Engineer: The target is a Bet v I/Major latex protein domain-containing protein from Stephania.

Target sequence: MRGNLSTELVVKAPAHEIWGAISSPQTPHLILTLLPNLFEKIEIVKGHGGVGSILHVVLSKGSPEPREWMEEFVEINNEKKLKRIRMIQGGFLDLGFNFYENVFEITEIDECSCIYKSSVIYEADDNKFSASAPLVSAASAWGIPYAIANHIMERKDM

Starting minibinder: MRFPPEIKINKNDKGDTLVSVYFIPEETADEVRKLARKHGFMKAVWNLEPDVYVVNVFIKKEKQ

In silico complex, binder last:
């Protein structure tokens, strides 16, 4: 079983500002500040926040399982404003998933606005997928875009 | 709220449907959960911040 789930936010902020927030080594700290109800931990355990960096992610207690995994930044393309994040250990991989990625893409509309697209791409064993089915588009895939977009837009309203 | 509520419908390669309801208040999230339960659909709920929720509802394709 395979799926590709996506949504797009129209953000009234320059694309380079949204991309700067997403591509920064400080993004884990920012996300923890913006989404304390969702995340307990987002920690770089290998690398410096660029391509090849490995992160340990823990969702807040009370969140649906899976709540803990390791992920890798497998692509950060400044020209395309694209970041690809692959789950590499734990999480859905313990639940019969063979593949799970979250992809962020920022597309400029004009100097003051952009589209923040978030996609989840997955492959799972058919006989194990049903227990996890409502969980695949987890709040990290949508919560992070929502929080970062609001943060940048609030800063501009000041 | 800078982003209004949104419904996104996605299908997998088996034709199953995932309905995602984004950025809704708690009362609306409770209504979506109750509706999913009434029809026997699997669901998951996340709280992003006070009174901002996401609900996923999974609808398995019926066999013909």
């Amino acid at each position: 079983m395979r799926g590709n789930l996506s949504t797009e936010l129209v953000v009234k902020a320059p694309a380079h500002e949204i991309w700067g927030a997403i591509s920064s080594p400080q993004t884990p700290h920012l996300i923890l500040t913006l989404l304390p109800n969702l995340f307990e931990k987002i920690e770089i355990v290998k690398g410096h926040g660029g391509v090849g960096s490995i992160l340990h992610v823990v969702l807040s207690k009370g969140s649906p399982e899976p709540r803990e995994w390791m992920e890798e930044f497998v692509e950060i393309n400044n020209e395309k404003k694209l970041k690809r994040i692959r789950m590499i250990q734990g999480g859905f991989l313990d639940l019969g998933f063979n593949f799970y990625e979250n992809v962020f893409e920022i597309t400029e509309i004009d100097e003051c606005s952009c589209i923040y697209k978030s996609s989840v791409i997955y492959e799972a064993d058919d006989n194990k997928f049903s227990a996890s089915a409502p969980l695949v588009s987890a709040a990290s895939a949508w919560g992070i875009p929502y929080a970062i977009a609001n943060h940048i837009m609030e800063r501009k309203d000041m | 709220m800078r982003f209004p509520p949104e419904i996104k419908i996605n299908k997998n390669d088996k034709g199953d449907t995932l309905v995602s309801v984004y950025f809704i208040p708690e009362e609306t999230a409770d209504e979506v959960r109750k509706l999913a339960r009434k029809h026997g659909f699997m669901k998951a709920v996340w709280n992003l911040e006070p009174d901002v929720y996401v609900v996923n509802v999974f609808i398995k394709k019926e066999k013909q």

Analyst: The complexes are all modeled, so both the structures and the binding outcomes are predictions rather than measurements.

Engineer: What does N56Y do to the starting binder?

Analyst: Predicted affinity decreases sharply. Asn56, on the binder's fourth strand, rests against Pro134 in a target loop and hydrogen-bonds to its backbone. With tyrosine, the model cannot place the binder reliably, so the new contacts are unknown. A large ring may simply not fit where a short amide does.

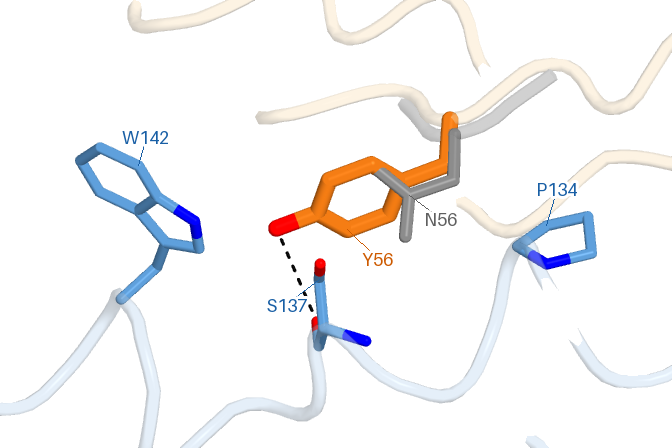
N56Y near target Pro134, Ser137 and Trp142, with the old side chain in gray, the new one in orange and target residues in blue. Each close-up shows one of several predicted models, with close polar atoms joined by dashes; the description keeps to bonds found in a majority of the models.

Engineer: How about F3Y?

Analyst: It is predicted to impair binding. Phe3, in the binder's opening loop, nestles among Leu9 on a target strand and Tyr146, Ala149, Asn150 and Met153 on a target helix. Tyrosine keeps only Tyr146, and the binder's neighboring Arg2 loses contact with target Asn150 and Glu154. This largely nonpolar site seems to have no good place for the added hydroxyl.

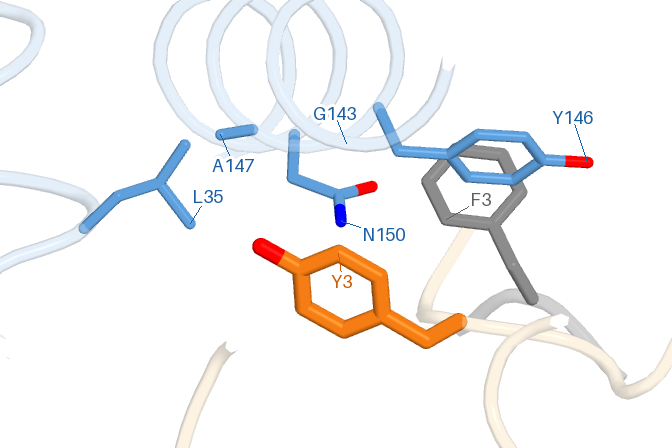
F3Y, with the old binder laid onto the new pose, near target Leu35, Gly143, Tyr146, Ala147 and Asn150.

Engineer: What happens with E6R/D13E?

Analyst: Computed binding goes up, and the pair enters the parent sequence. On the binder's first strand, Glu6 only grazes target Glu8, whereas Arg6 hydrogen-bonds to that residue's backbone. Replacing a negative charge near an acidic residue could also help. In the following loop, Glu13 keeps contact with target Met1 but gives up the hydrogen bonds and salt bridge that Asp13 makes with target Arg2. Arg6 looks the likelier contributor, but this round cannot separate them.

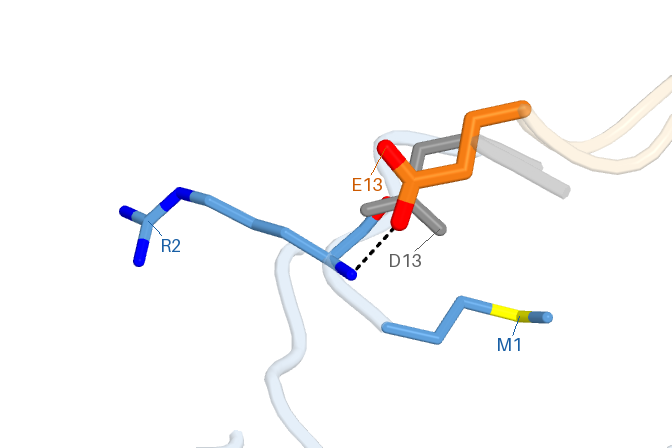
D13E beside target Met1 and Arg2.

Engineer: And F3Q on that new parent sequence?

Analyst: Predicted binding is greatly reduced. Gln3 still touches target Leu9 and Tyr146, and its backbone hydrogen-bonds to Asn150, but it no longer reaches Ala149 or Met153. A flexible polar chain appears to be a poor substitute for the phenyl ring.

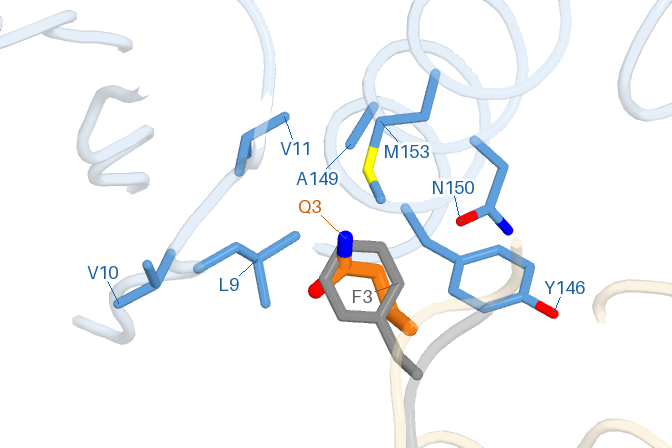
F3Q among target Leu9, Val10, Val11, Tyr146, Ala149, Asn150 and Met153.

Engineer: Does S20V make a difference?

Analyst: Predicted binding is essentially unchanged, so the binder keeps Ser20. This second-strand serine only brushes target Ser137, and valine only brushes Trp142. Neither engages much of the target here, which may be why the swap matters little.

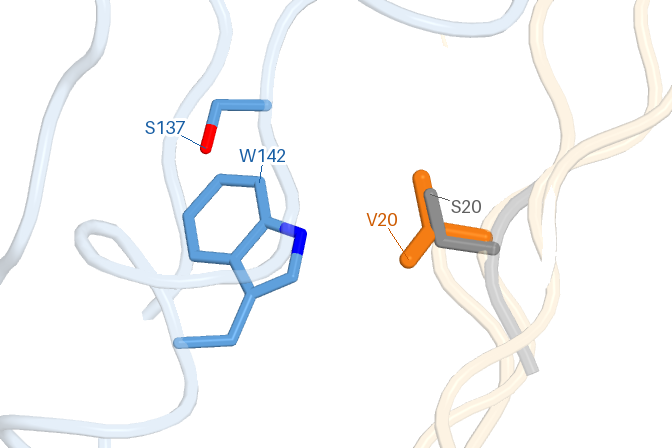
S20V near target Ser137 and Trp142.

Engineer: What about Y22A, on the same strand?

Analyst: Predicted affinity increases, and Ala22 joins the parent sequence. The binder's Tyr22 lies against target Trp142 and hydrogen-bonds to it. Alanine loses the bond but keeps the contact, and now the binder's Lys8 and Val54 also reach Trp142. My inference is that removing the bulky ring lets the tryptophan settle against more of the binder's strands, which outweighs the lost bond.

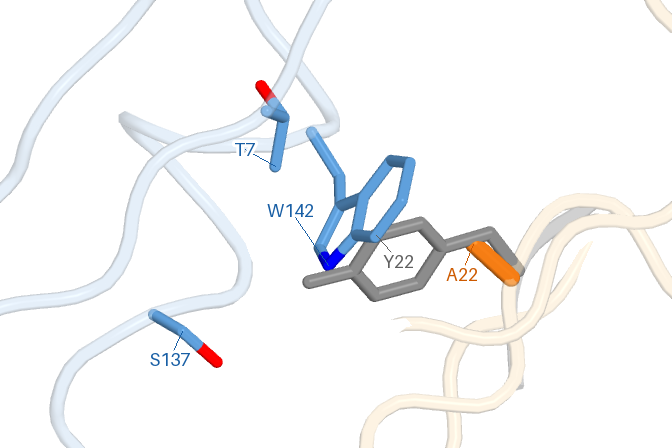
Y22A near target Thr7, Ser137 and Trp142.

Engineer: How does W46M fare?

Analyst: Computed binding holds about level, and Trp46 stays. From the binder's third strand, it contacts target Pro64, Leu135 and Ala138. Methionine keeps Ala138 and trades the others for Leu38. This nonpolar patch seems able to accept a flexible hydrophobic chain in place of the ring.

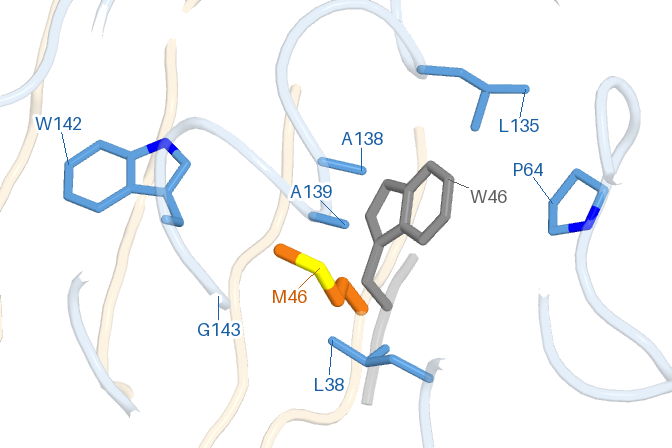
W46M among target Leu38, Pro64, Leu135, Ala138, Ala139, Trp142 and Gly143.

Engineer: What is the result for F3D?

Analyst: Computed binding goes down. Asp3 touches only target Tyr146, losing Leu9, Ala149, Asn150 and Met153. A short, charged side chain probably cannot cover that surface as phenylalanine does. The contacts do not explain why the predicted penalty is milder than for glutamine, though the parent sequence differs between those rounds.

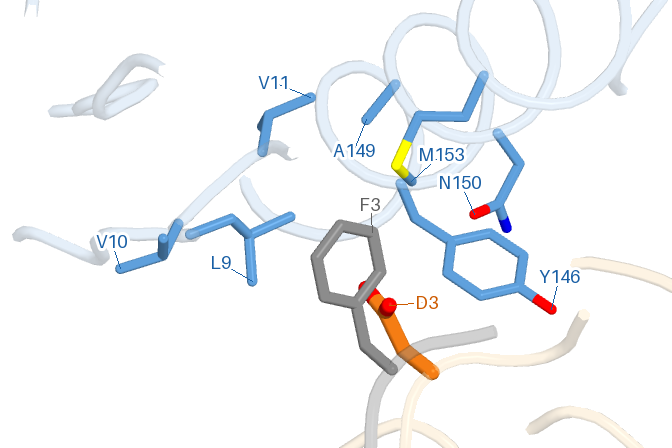
F3D among target Leu9, Val10, Val11, Tyr146, Ala149, Asn150 and Met153.

Engineer: And V54G?

Analyst: That substitution is predicted to impair binding severely. Val54, on the binder's fourth strand, meets Ala138 and Trp142 of the target helix, while glycine makes no lasting contact. The binder's Trp46 picks up Trp142 but lets go of Pro64 and Leu135. Removing valine probably leaves a gap in the packing, and glycine also tends to destabilize a strand.

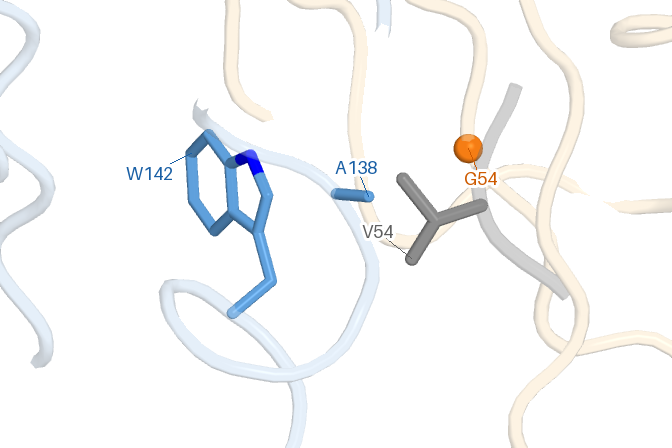
V54G facing target Ala138 and Trp142.

Engineer: What does reversing a charge with K8E do?

Analyst: There is no real shift in predicted affinity, so Lys8 remains. On the binder's first strand, it hydrogen-bonds to the backbone of target Ser6 and leans on Trp142. Glu8 instead hydrogen-bonds to target Thr7, and the binder's Arg6 gains contact with target Leu9. The new interactions may offset the old, and neither charge is clearly preferred.

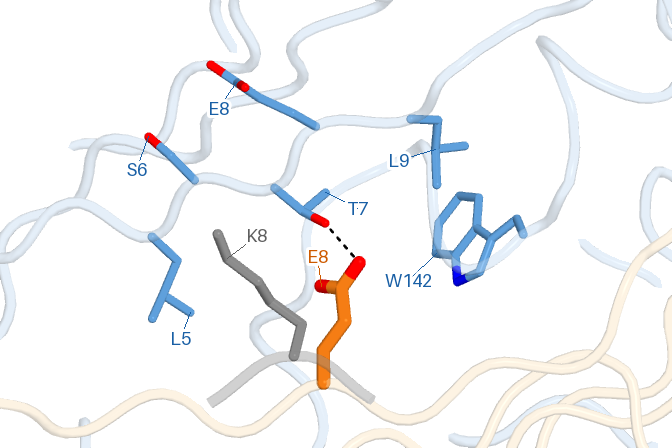
K8E near target Leu5, Ser6, Thr7, Glu8, Leu9 and Trp142.

Engineer: How do N12D/L48A work out together?

Analyst: Predicted affinity drops steeply. Binder position 12, on the first strand, touches target Met1 either way. On the third strand, Leu48 covers target Gly143 and Tyr146, while alanine reaches only Tyr146. The salt bridge from binder Lys14 to target Asp126 also disappears, as does the bond from binder Lys8 to the target Ser6 backbone. A glycine leaves room on a helix that leucine can fill, so the truncation is a plausible cause, but the new negative charge could matter too.

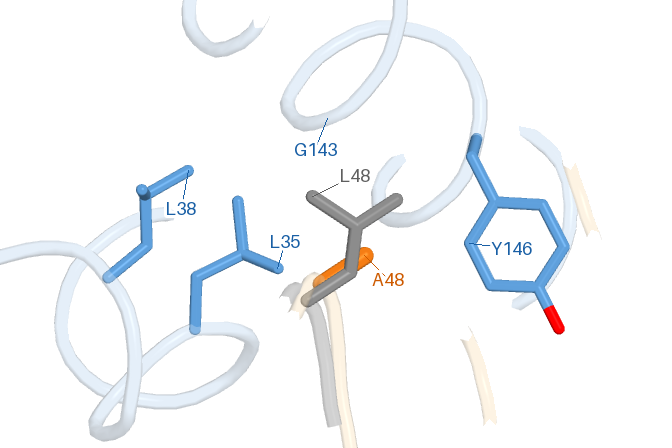
L48A near target Leu35, Leu38, Gly143 and Tyr146.

Engineer: What about R2E in the binder?

Analyst: Predicted binding stays much the same, and the substitution is not kept. In this parent sequence, the loop residue only skims target Asn150, whether it is arginine or glutamate. The backbone of binder Met1 gains a hydrogen bond to Asn150, without evident benefit. Charge at position 2 seems to count for little.

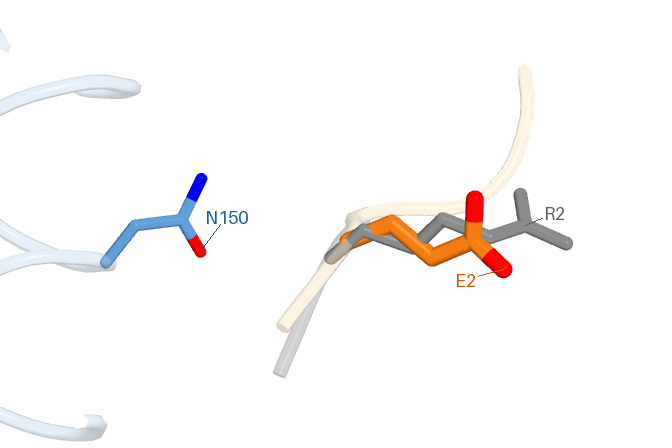
R2E beside target Asn150.

Engineer: And the combination F3S/L48N?

Analyst: Computed binding falls a long way, and the model finds no dependable arrangement for the complex. The binder's Phe3 and Leu48 both lie against the target helix around Tyr146, and both become smaller or more polar. Losing that hydrophobic cover is a reasonable explanation, but the blame cannot be divided between them.

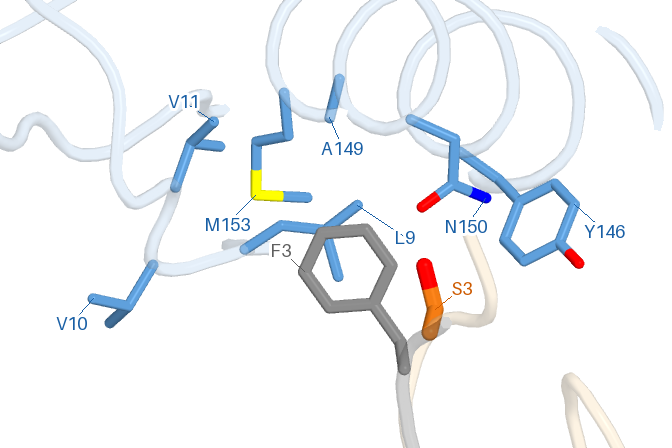
F3S, with the variant laid onto the earlier design's pose, near target Leu9, Val10, Val11, Tyr146, Ala149, Asn150 and Met153.

Engineer: What comes of K14Y/F23V?

Analyst: The pair is predicted to impair binding heavily. In the binder's loop, Tyr14 retains contact with target Met1 but cannot form the salt bridge that Lys14 makes with Asp126. On the second strand, Phe23 spans target Leu9, Trp142 and Tyr146, whereas valine reaches only Tyr146. Either the lost charge pair or the lost aromatic packing could be responsible, or both.

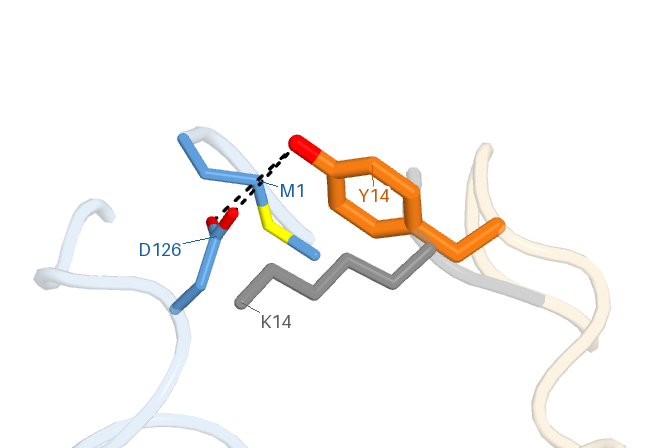
K14Y near target Met1 and Asp126.

Engineer: Does A44I change anything?

Analyst: Predicted affinity hardly moves, so Ala44 stays. From the binder's third strand, alanine touches target Pro64 and Pro134, while isoleucine touches Pro64 and Leu135. These target loops apparently have room for a larger nonpolar group without rewarding it.

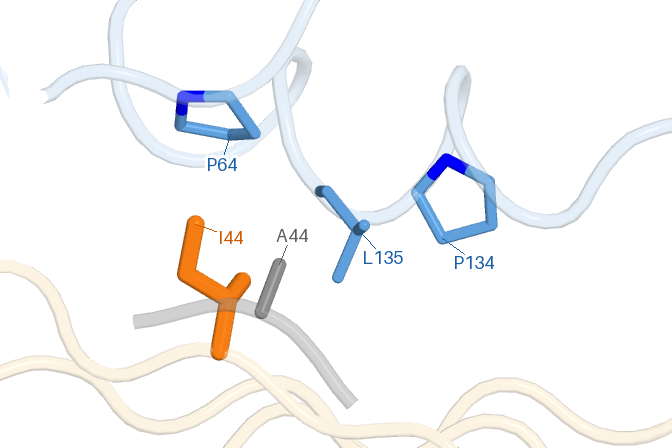
A44I near target Pro64, Pro134 and Leu135.

Engineer: What about E13D, which restores the starting residue?

Analyst: Predicted binding is improved, and Asp13 is carried forward. In the parent sequence as now modeled, Glu13 contacts target Met1 and Arg2 and hydrogen-bonds to the Arg2 backbone. Asp13 does the same and adds a backbone-to-backbone bond with Arg2, while binder Asn10 trades contact with target Leu5 for a hydrogen bond to Asn4. The shorter side chain may let the loop align better with the target's N-terminal strand. This also suggests that Arg6 drove the earlier paired gain, although E6R never appears alone.

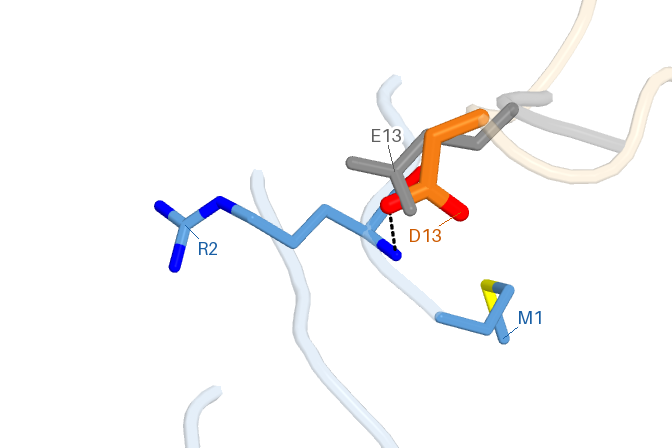
E13D beside target Met1 and Arg2.

Engineer: Which design comes out best overall?

Analyst: The one from that round, which differs from the start by E6R/Y22A. Its predicted binding is greatly improved over the starting binder, and its interface is modeled with confidence. In that complex, binder Arg6 lies against target Trp142.

Final sequence: MRFPPRIKINKNDKGDTLVSVAFIPEETADEVRKLARKHGFMKAVWNLEPDVYVVNVFIKKEKQ

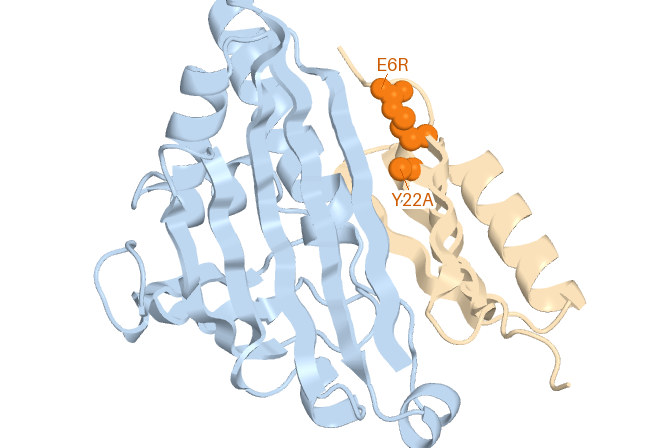
The whole final complex, with the target in pale blue, the binder in pale orange and side chains that differ from the start as orange spheres.

Engineer: So what does this target want from a binder?

Analyst: The predictions favor hydrophobic cover along the target helix carrying Trp142 and Tyr146. Binder position 3 prefers phenylalanine over tyrosine, glutamine or aspartate. Around target Trp142, they favor a small residue at binder position 22 and valine rather than glycine at 54. The binder's Phe23, Leu48 and Lys14 look worth keeping, though the evidence comes only from paired substitutions.

Along the target's N-terminal strand, the predictions favor backbone hydrogen bonding, with aspartate at binder position 13, and probably arginine at 6. Beside the target's Pro134 loop, they favor the compact, polar Asn56 of the binder. Binder positions 2, 8, 20, 44 and 46 tolerate the alternatives tried. The things to avoid are polar groups at position 3, bulky rings at 22 or 56, and stripping away the nonpolar side chains that cover the helix.